# Fitting a minibinder to a carboxymuconolactone decarboxylase-like protein

How does a small protein grip a surface that is partly greasy and partly polar? Aromatic and aliphatic side chains reward being covered, but the amides, histidines and charged groups between them need new partners once water is pushed away. This problem is posed by our target, a carboxymuconolactone decarboxylase-like domain-containing protein from Pseudomonadota.

Target: MSLLTLHTIATTPEKSKKLLQSSINDFGWIPNQSGYMSESPSLLAAYQRAHDLFIDSSLNEEEKAVVWITTGIENGCNYTIQAHSYIAIHNGVDKKTVKALIEKTDDLSPRLLALREFTREVIYCRGQLKRSAIDLFLSRGFSKQSMLDVVLGVSQKNMSTILNSIAGTEIDDKFKLDEL

Starting binder, 76 residues: MTYREEFDELLKRMSPSQAAIFKEFKKQFAKKGFSLEDLKAMEEKFKQVNANDDSGGLSTEEAIKARKMFFSLIHV

A model of the two together, with the target as the first chain:
């Protein structure tokens, strides 16, 4: 039994109703994560805004997947790992990239390796980064904007992964993968 | 133009046939999600529509892009 309520349109706080309705209109359902998160209209609004800004960042689809999945792994959130692995595969990201992230292998391009390691530094060092990590990241062709876009993606997923840990959020049935 | 604005513009430019396929895609996904077989079937439907339809709308590449963008937009 979760500590939080898995909300529907009928049960959610008034200020969350439009945000959950937009999920139904746009995607056809309310993701379990959003249902729980809607207990706080402010958290849900902030999360959805951060998501929309992150996907519009300097990072491409594969790079966004690296940041999202890496943060899910390092924060120990199975919901985030499964949902974003599903999304990455269906968005055309190479399955080998997703497998390498999940299994923590170095079977990634030099650019994606640098991104994963920089993301881990942001998570664990909270900005107190070794100069070598910064230099490596920039040397692989990322910009100063990309550095801060990683901060945005990690901050977004901190909101969701912490929420999911509190709620015990179960993966939505539709995010199950046939292979991986 | 933002990611969401680009997606909305692609949806607006769909032909009626393309819009019907995309609507069915969203309906099926909402009910049970998509397997790899489901993706293959949907791509075949897009190819059939483009081969038989001269009403305009999105190119095949643009329709595939819209489908992929849909997944990135999901708030998870």
């Amino acid at each position: 039994m979760s500590l939080l309520t898995l909300h529907t349109i009928a049960t959610t706080p008034e200020k969350s109703k439009k945000l959950l309705q937009s999920s139904i209109n746009d995607f056809g359902w309310i993701p379990n994560q959003s249902g729980y998160m809607s207990e706080s209209p402010s958290l849900l609004a902030a999360y959805q805004r951060a998501h929309d800004l992150f996907i519009d960042s300097s990072l491409n689809e594969e790079e966004k997947a690296v940041v999202w999945i890496t943060t899910g792994i390092e924060n120990g959130c199975n919901y985030t790992i499964q949902a974003h692995s599903y999304i990455a595969i269906h968005n055309g990201v190479d399955k080998k990239t997703v497998k390498a992230l999940i299994e923590k292998t170095d079977d990634l391009s030099p650019r994606l390796l640098a991104l994963r390691e920089f993301t881990r530094e942001v998570i664990y060092c909270r900005g107190q980064l070794k100069r070598s990590a910064i230099d490596l990241f920039l040397s692989r062709g990322f910009s100063k904007q990309s550095m801060l876009d990683v901060v945005l993606g990690v901050s977004q997923k901190n909101m969701s992964t912490i929420l999911n840990s509190i709620a015990g959020t179960e993966i939505d049935d539709k995010f199950k993968l046939d292979e991986l | 133009m933002t990611y969401r604005e680009e997606f909305d513009e692609l949806l607006k430019r769909m032909s009626p046939s393309q819009a019907a396929i995309f609507k069915e895609f969203k309906k099926q996904f909402a009910k049970k999600g998509f397997s790899l077989e489901d993706l293959k079937a949907m791509e075949e439907k897009f190819k059939q529509v483009n081969a038989n339809d001269d009403s305009g709308g999105l190119s095949t590449e643009e329709a595939i892009k819209a489908r992929k963008m849909f997944f990135s937009l999901i708030h998870v």

Every structure and outcome here comes from computation, and none from experiment. Each candidate adds mutations to the binder and is compared with the best design so far, which at first is the starting one.

## Around the target's H90 and N91

Is there any binding benefit from R4I, F34Y and F71S together?

Prediction: no benefit, no harm, and the starting design stays. Binder position 4 trades a salt bridge with the target's D26 for packing on D52. Y34 keeps the backbone hydrogen bonds to the target's Y86 and H90. F71 lies against those same rings, whereas the small serine only grazes the target's I87 and N91. Binder K68 gains a hydrogen bond to the N91 backbone. Losses and gains may be cancelling.

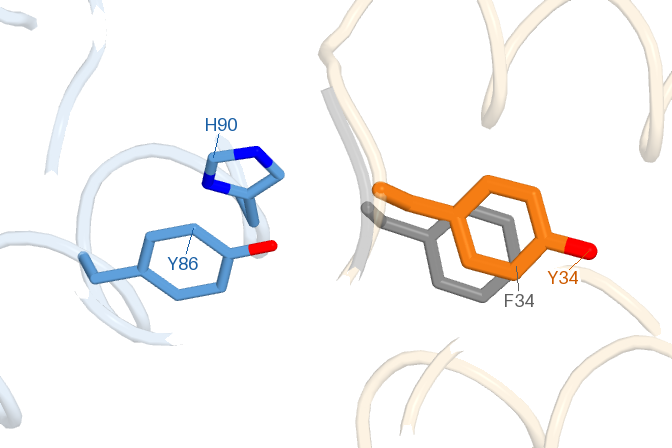
F34Y beside the target's Y86 and H90, with the old side chain gray, the new one orange and target residues blue. Throughout, dashed lines are the polar contacts of just the one model drawn; the description keeps to bonds found in a majority of the models.

Suppose we swap in S35T. Would that be an upgrade for binding?

Prediction: yes, an upgrade, and T35 is carried forward. In this binder loop, serine only brushes the target's H90 and D178, and threonine adds a light touch on L177. Its extra methyl group may steady the loop. The contacts explain little, especially as binder R67 loses its hydrogen bond to the H90 backbone.

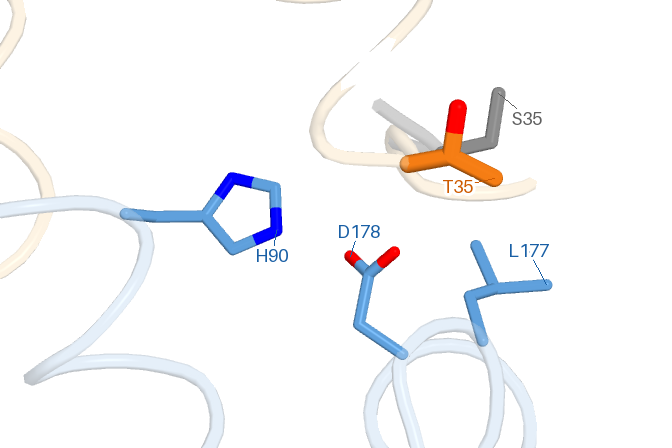
S35T with the target's H90, L177 and D178.

In which direction does K68Q shift affinity for the target?

Prediction: downward, so K68 stays. On binder helix 4, lysine and glutamine both rest against the target's N91, so the contacts do not explain the drop. Glutamine is shorter and uncharged, and either difference could matter.

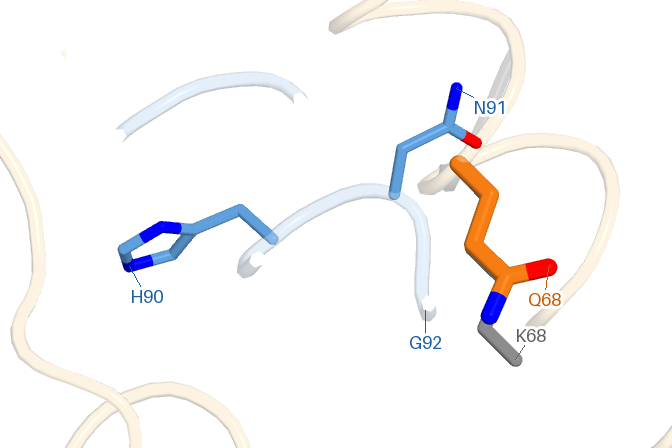
K68Q with the target's H90, N91 and G92.

Is the K68E variant likely to gain or lose affinity?

Prediction: likely to lose it, and lysine again stays. Glutamate also packs on the target's N91. Since the neutral and the negative replacement both suffer, we might infer a preference for lysine's length or positive charge, although no salt bridge is seen.

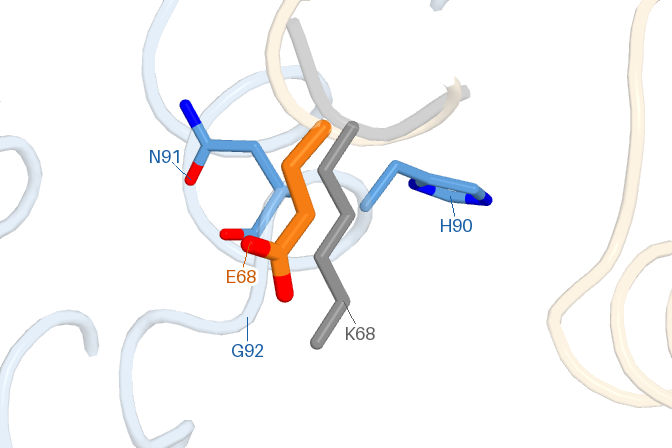
K68E with the target's H90, N91 and G92.

Does binding benefit from F34L with E62N?

Prediction: yes, and both mutations are kept. Leucine preserves the loop's backbone hydrogen bonds to the target's Y86 and H90, while position 62, on helix 4, has no lasting target contact either way. Binder R67 regains the H90 backbone and L73 reaches the target's F27, though binder K26 lets go of the target's N25, and H75 of F27. The binder may be seating a little differently, but we cannot credit either mutation alone.

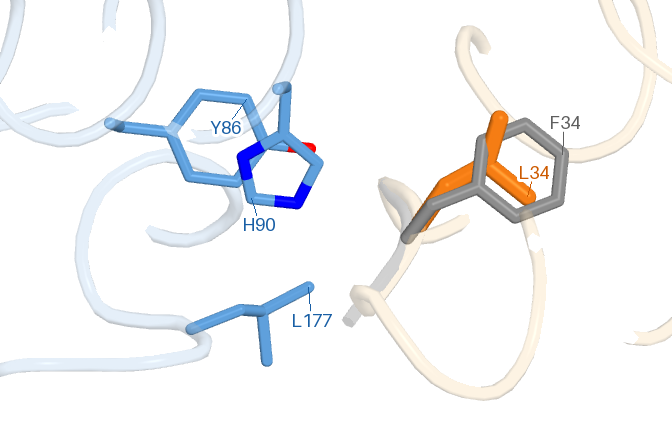
F34L with the target's Y86, H90 and L177.

Suppose we bring K68Q into this new background. Is it an upgrade here?

Prediction: no, a downgrade, and it is set aside. Glutamine still lies on the target's N91, but binder T35 slips off the target's L177, and binder L36 loses its packing and backbone hydrogen bond with D178. The preference for lysine thus holds in a second setting.

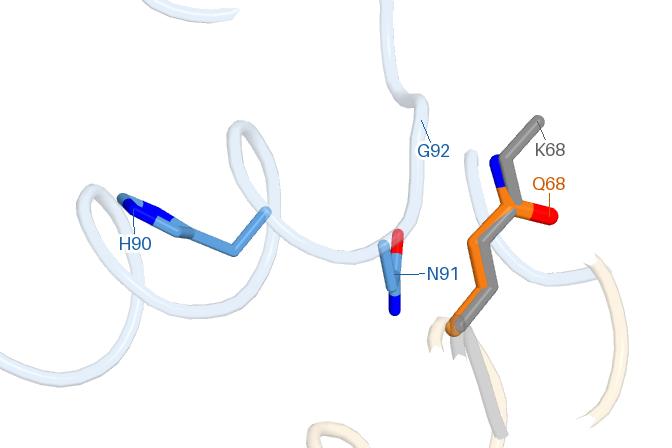
K68Q alongside the target's H90, N91 and G92.

## The binder's C-terminal tail

Which way does H75G move affinity?

Prediction: downward, so H75 stays. The histidine packs on the target's Q48 and H51 and hydrogen-bonds to D52, whereas glycine only skims this surface. Binder V76 gains a backbone hydrogen bond to the target's H84, but T35 and L36 lose their hold on L177 and D178. Removing the side chain probably leaves space unfilled and makes the tail more flexible.

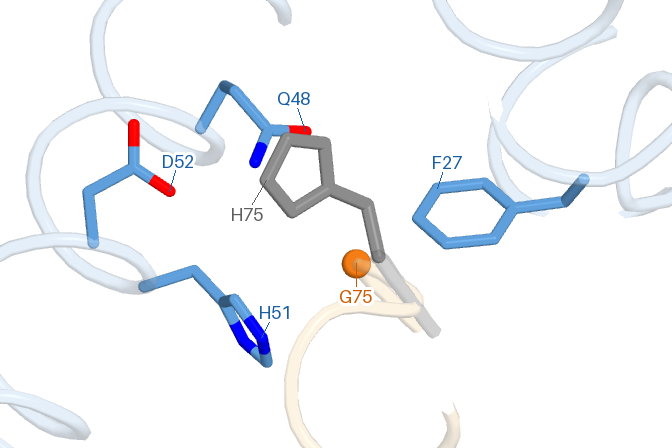
H75G with the target's F27, Q48, H51 and D52.

Should we expect V76T to gain or lose affinity?

Prediction: likely to lose it, and valine stays. The binder's terminal valine packs on the target's P31, A83, H84 and F175, while its backbone hydrogen-bonds to Q33, Y47 and K157. Threonine keeps those bonds and adds one to H84, but gives up P31 while picking up I87. Binder H75 gains a bond to the target's Q48, and the contacts with L177 and D178 lapse. Threonine is shaped much like valine, so the likely cost is burying a hydroxyl among largely nonpolar neighbours.

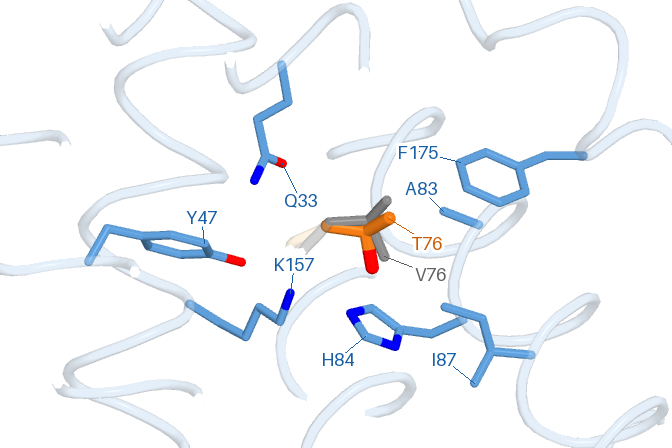
V76T with the target's Q33, Y47, A83, H84, I87, K157 and F175.

Is there any binding benefit from combining E43Q, K68Q and H75P?

Prediction: no benefit, no harm, and none is kept. Position 43, on helix 3, makes no steady contact, and Q68 still meets the target's N91. Proline gives up the hydrogen bond to the target's D52 but packs on F27, Q48 and H51. Binder V76 reaches the target's Y79, while R67 releases H90. Since K68Q alone is unfavourable, another mutation may be compensating.

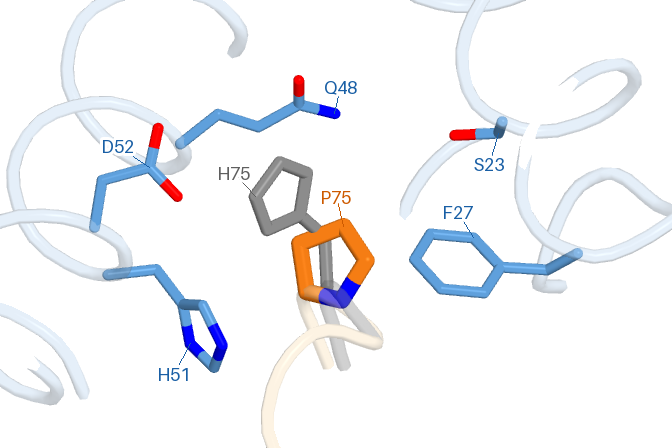
H75P with the target's S23, F27, Q48, H51 and D52.

Suppose H75P comes with E9D and L39S. Would that be an upgrade?

Prediction: yes, an upgrade, and all three are carried forward. Proline packs on the target's F27 and Q48, and its ring may brace the tail. On helix 3, serine replaces leucine's packing on the target's H90 with a hydrogen bond. Position 9, on helix 1, has no steady contact. Binder V76 leaves the target's A83 but gains Y79 and a backbone bond to H84, and L36 stops packing on D178. The credit belongs to the group.

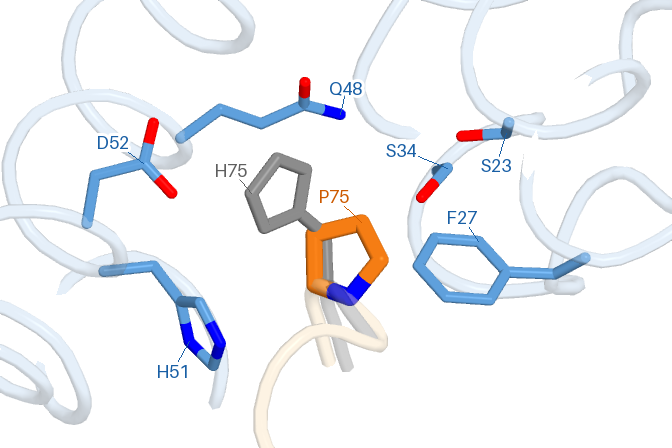
H75P with the target's S23, F27, S34, Q48, H51 and D52.

## Helices and loops across the interface

In which direction do Y3M and L36Y shift affinity?

Prediction: in neither, so the best design so far stands. On helix 1, methionine keeps the packing on the target's I55 and the backbone bond to D56, but loses tyrosine's packing on D56 and E61 and its hydrogen bond to E61. On helix 3, Y36 retains the target's I89 and the backbone bond to D178, exchanging H90 for K95. Binder P75 gains the target's H51. Both positions may be tolerant, or their effects may offset.

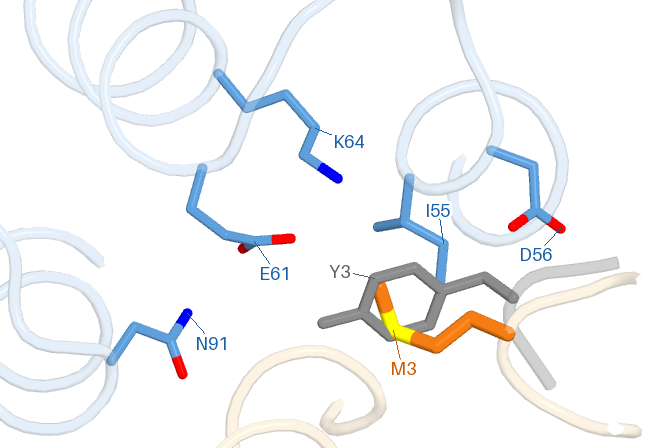
Y3M with the target's I55, D56, E61, K64 and N91.

Is a variant with L34A and T35I likely to gain or lose affinity?

Prediction: likely to lose it, and neither is kept. Isoleucine packs on the target's L177, which threonine only brushes. With alanine, however, position 34 keeps its backbone bond to the target's Y86 and loses the one to H90. A larger side chain may help position this backbone, though T35I could share the blame.

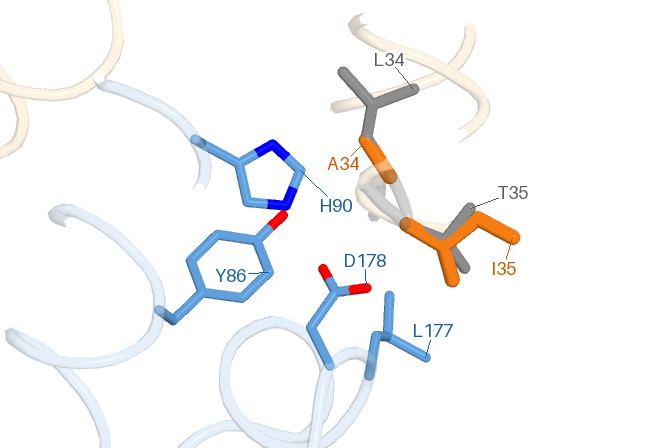
L34A and T35I with the target's Y86, H90, L177 and D178.

Does binding benefit from K68N with V76N?

Prediction: no, the pair is a liability and is dropped. N68 adds a hydrogen bond to the backbone of the target's N91. N76 hydrogen-bonds to the target's Y79, but loses the packing on P31 and the backbone bond to Q33. Binder R67 releases the target's H90, while L36 and P75 pick up K95 and H51. As with V76T, new hydrogen bonds may not repay the cost of stripping water from a polar group, and lysine is missing too.

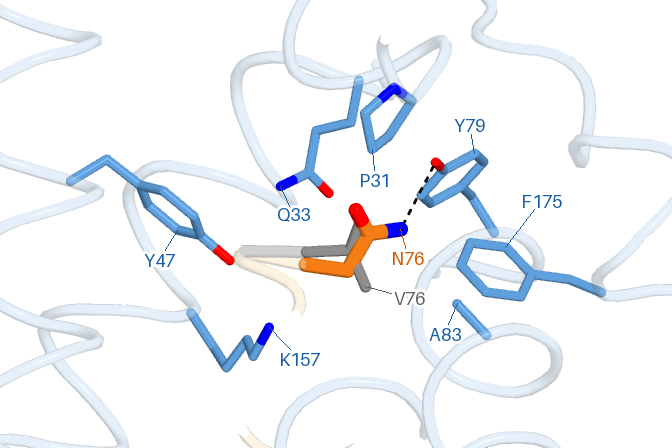
V76N with the target's P31, Q33, Y47, Y79, A83, K157 and F175.

Suppose helix 4 takes K68Q, F70W and F71R. Is that an upgrade?

Prediction: no, a large downgrade, and all are discarded. Q68 adds hydrogen bonds to the target's N91, and W70 keeps packing on F27 while bonding to the D26 backbone. R71 hydrogen-bonds to the target's H90 and N91 but abandons Y86. Despite extra packing by binder F29, P75 and V76, binder L34 and L36 lose backbone bonds to H90 and D178, and Y3 stops packing on E61. Crowding a charge into an aromatic patch is a plausible cause, but these mutations cannot be separated.

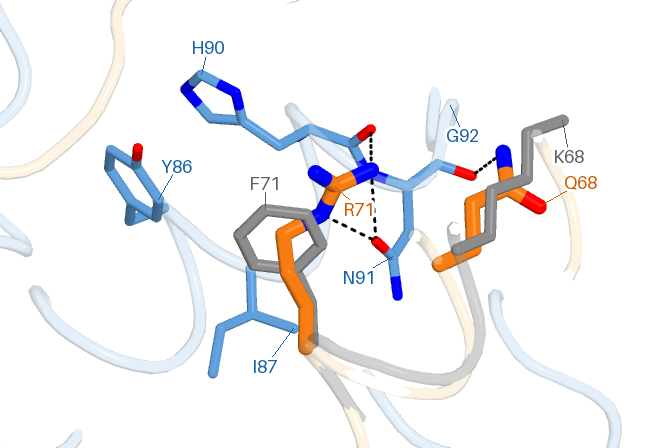
F71R and K68Q with the target's Y86, I87, H90, N91 and G92.

Which way do L34H and R67T move affinity?

Prediction: downward, so L34 and R67 stay. Histidine preserves the backbone bonds to the target's Y86 and H90, but threonine falls short of the H90 backbone that arginine reaches. Binder S39 also loses its bond to H90, and L36 its bond to D178. This loosening probably outweighs new packing by P75 on the target's H51 and by V76 on A83.

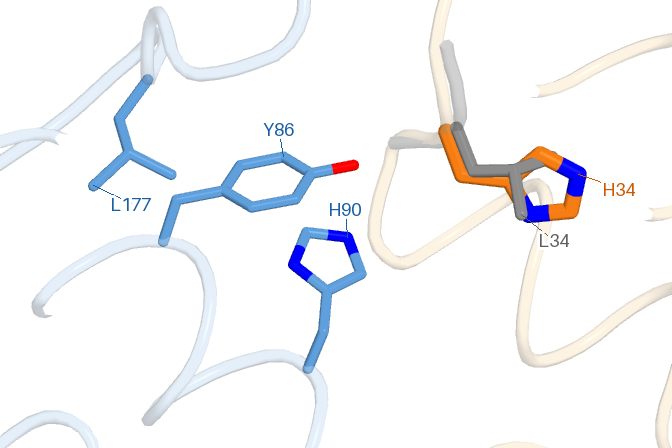
L34H with the target's Y86, H90 and L177.

## The rim of the interface

Is a variant with K31A and N52K likely to gain or lose affinity?

Prediction: likely neither, and the best design so far is unchanged. These binder positions, on helices 2 and 3, have no persistent target contact before or after, which fits the lack of effect.

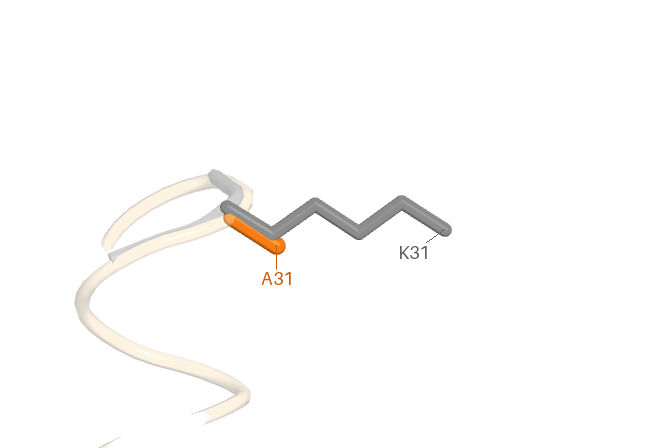
K31A, with no target residue near enough to be drawn.

Is there any binding benefit from K32G?

Prediction: none, it is a liability, and K32 stays. Lysine only grazes the target's L177, and glycine only grazes K174. Yet binder L36 loses its packing on the target's H90 and its bond to D178, while T2, P75 and V76 gain packing on D56, H51 and A83. Glycine may fray the end of helix 2 and unsettle the following loop.

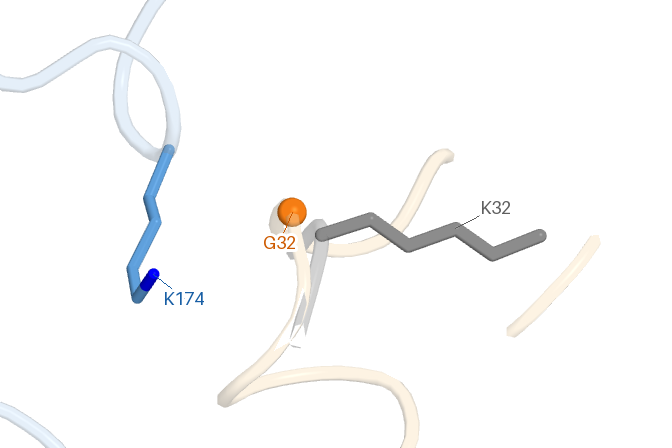
K32G with the target's K174.

## What this target wants

The best design overall carries E9D, F34L, S35T, L39S, E62N and H75P. It is predicted to bind far better than the start, with a confidently modelled interface.

Final binder: MTYREEFDDLLKRMSPSQAAIFKEFKKQFAKKGLTLEDSKAMEEKFKQVNANDDSGGLSTENAIKARKMFFSLIPV

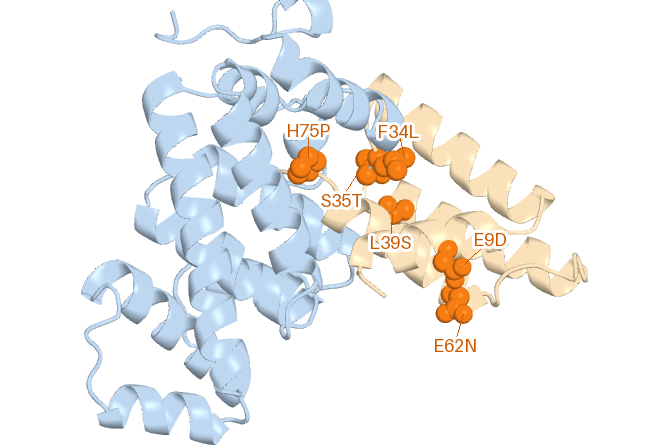
The whole final complex, with the target pale blue, the binder pale orange and the side chains that differ from the start as orange spheres.

The predictions favor a largely nonpolar grip anchored by backbone hydrogen bonds. Binder F29, F70, L73, I74 and P75 gather on the target's F27, and F71 covers Y86 and H90. Position 75 does well with proline and poorly with glycine. Position 76 prefers nonpolar valine against the target's P31, Y79 and F175, with its backbone bonded to Q33, Y47, H84 and K157.

Around the target's H90 and N91, the predictions favor leucine at binder position 34, threonine at 35, serine at 39, and the long, positive R67 and K68, though only T35 and K68 are supported by single mutations. Binder Y3, R4 and S72 supply polar partners for the target's acidic residues, although replacements at 3 and 4 are tolerated in combination.

The predictions argue against glycine at 32 or 75, polar side chains at 76, replacing K68, and the combination that puts tryptophan at 70 and arginine at 71. At this site, an added hydrogen bond is no assurance of better predicted binding when it costs nonpolar packing or backbone anchoring.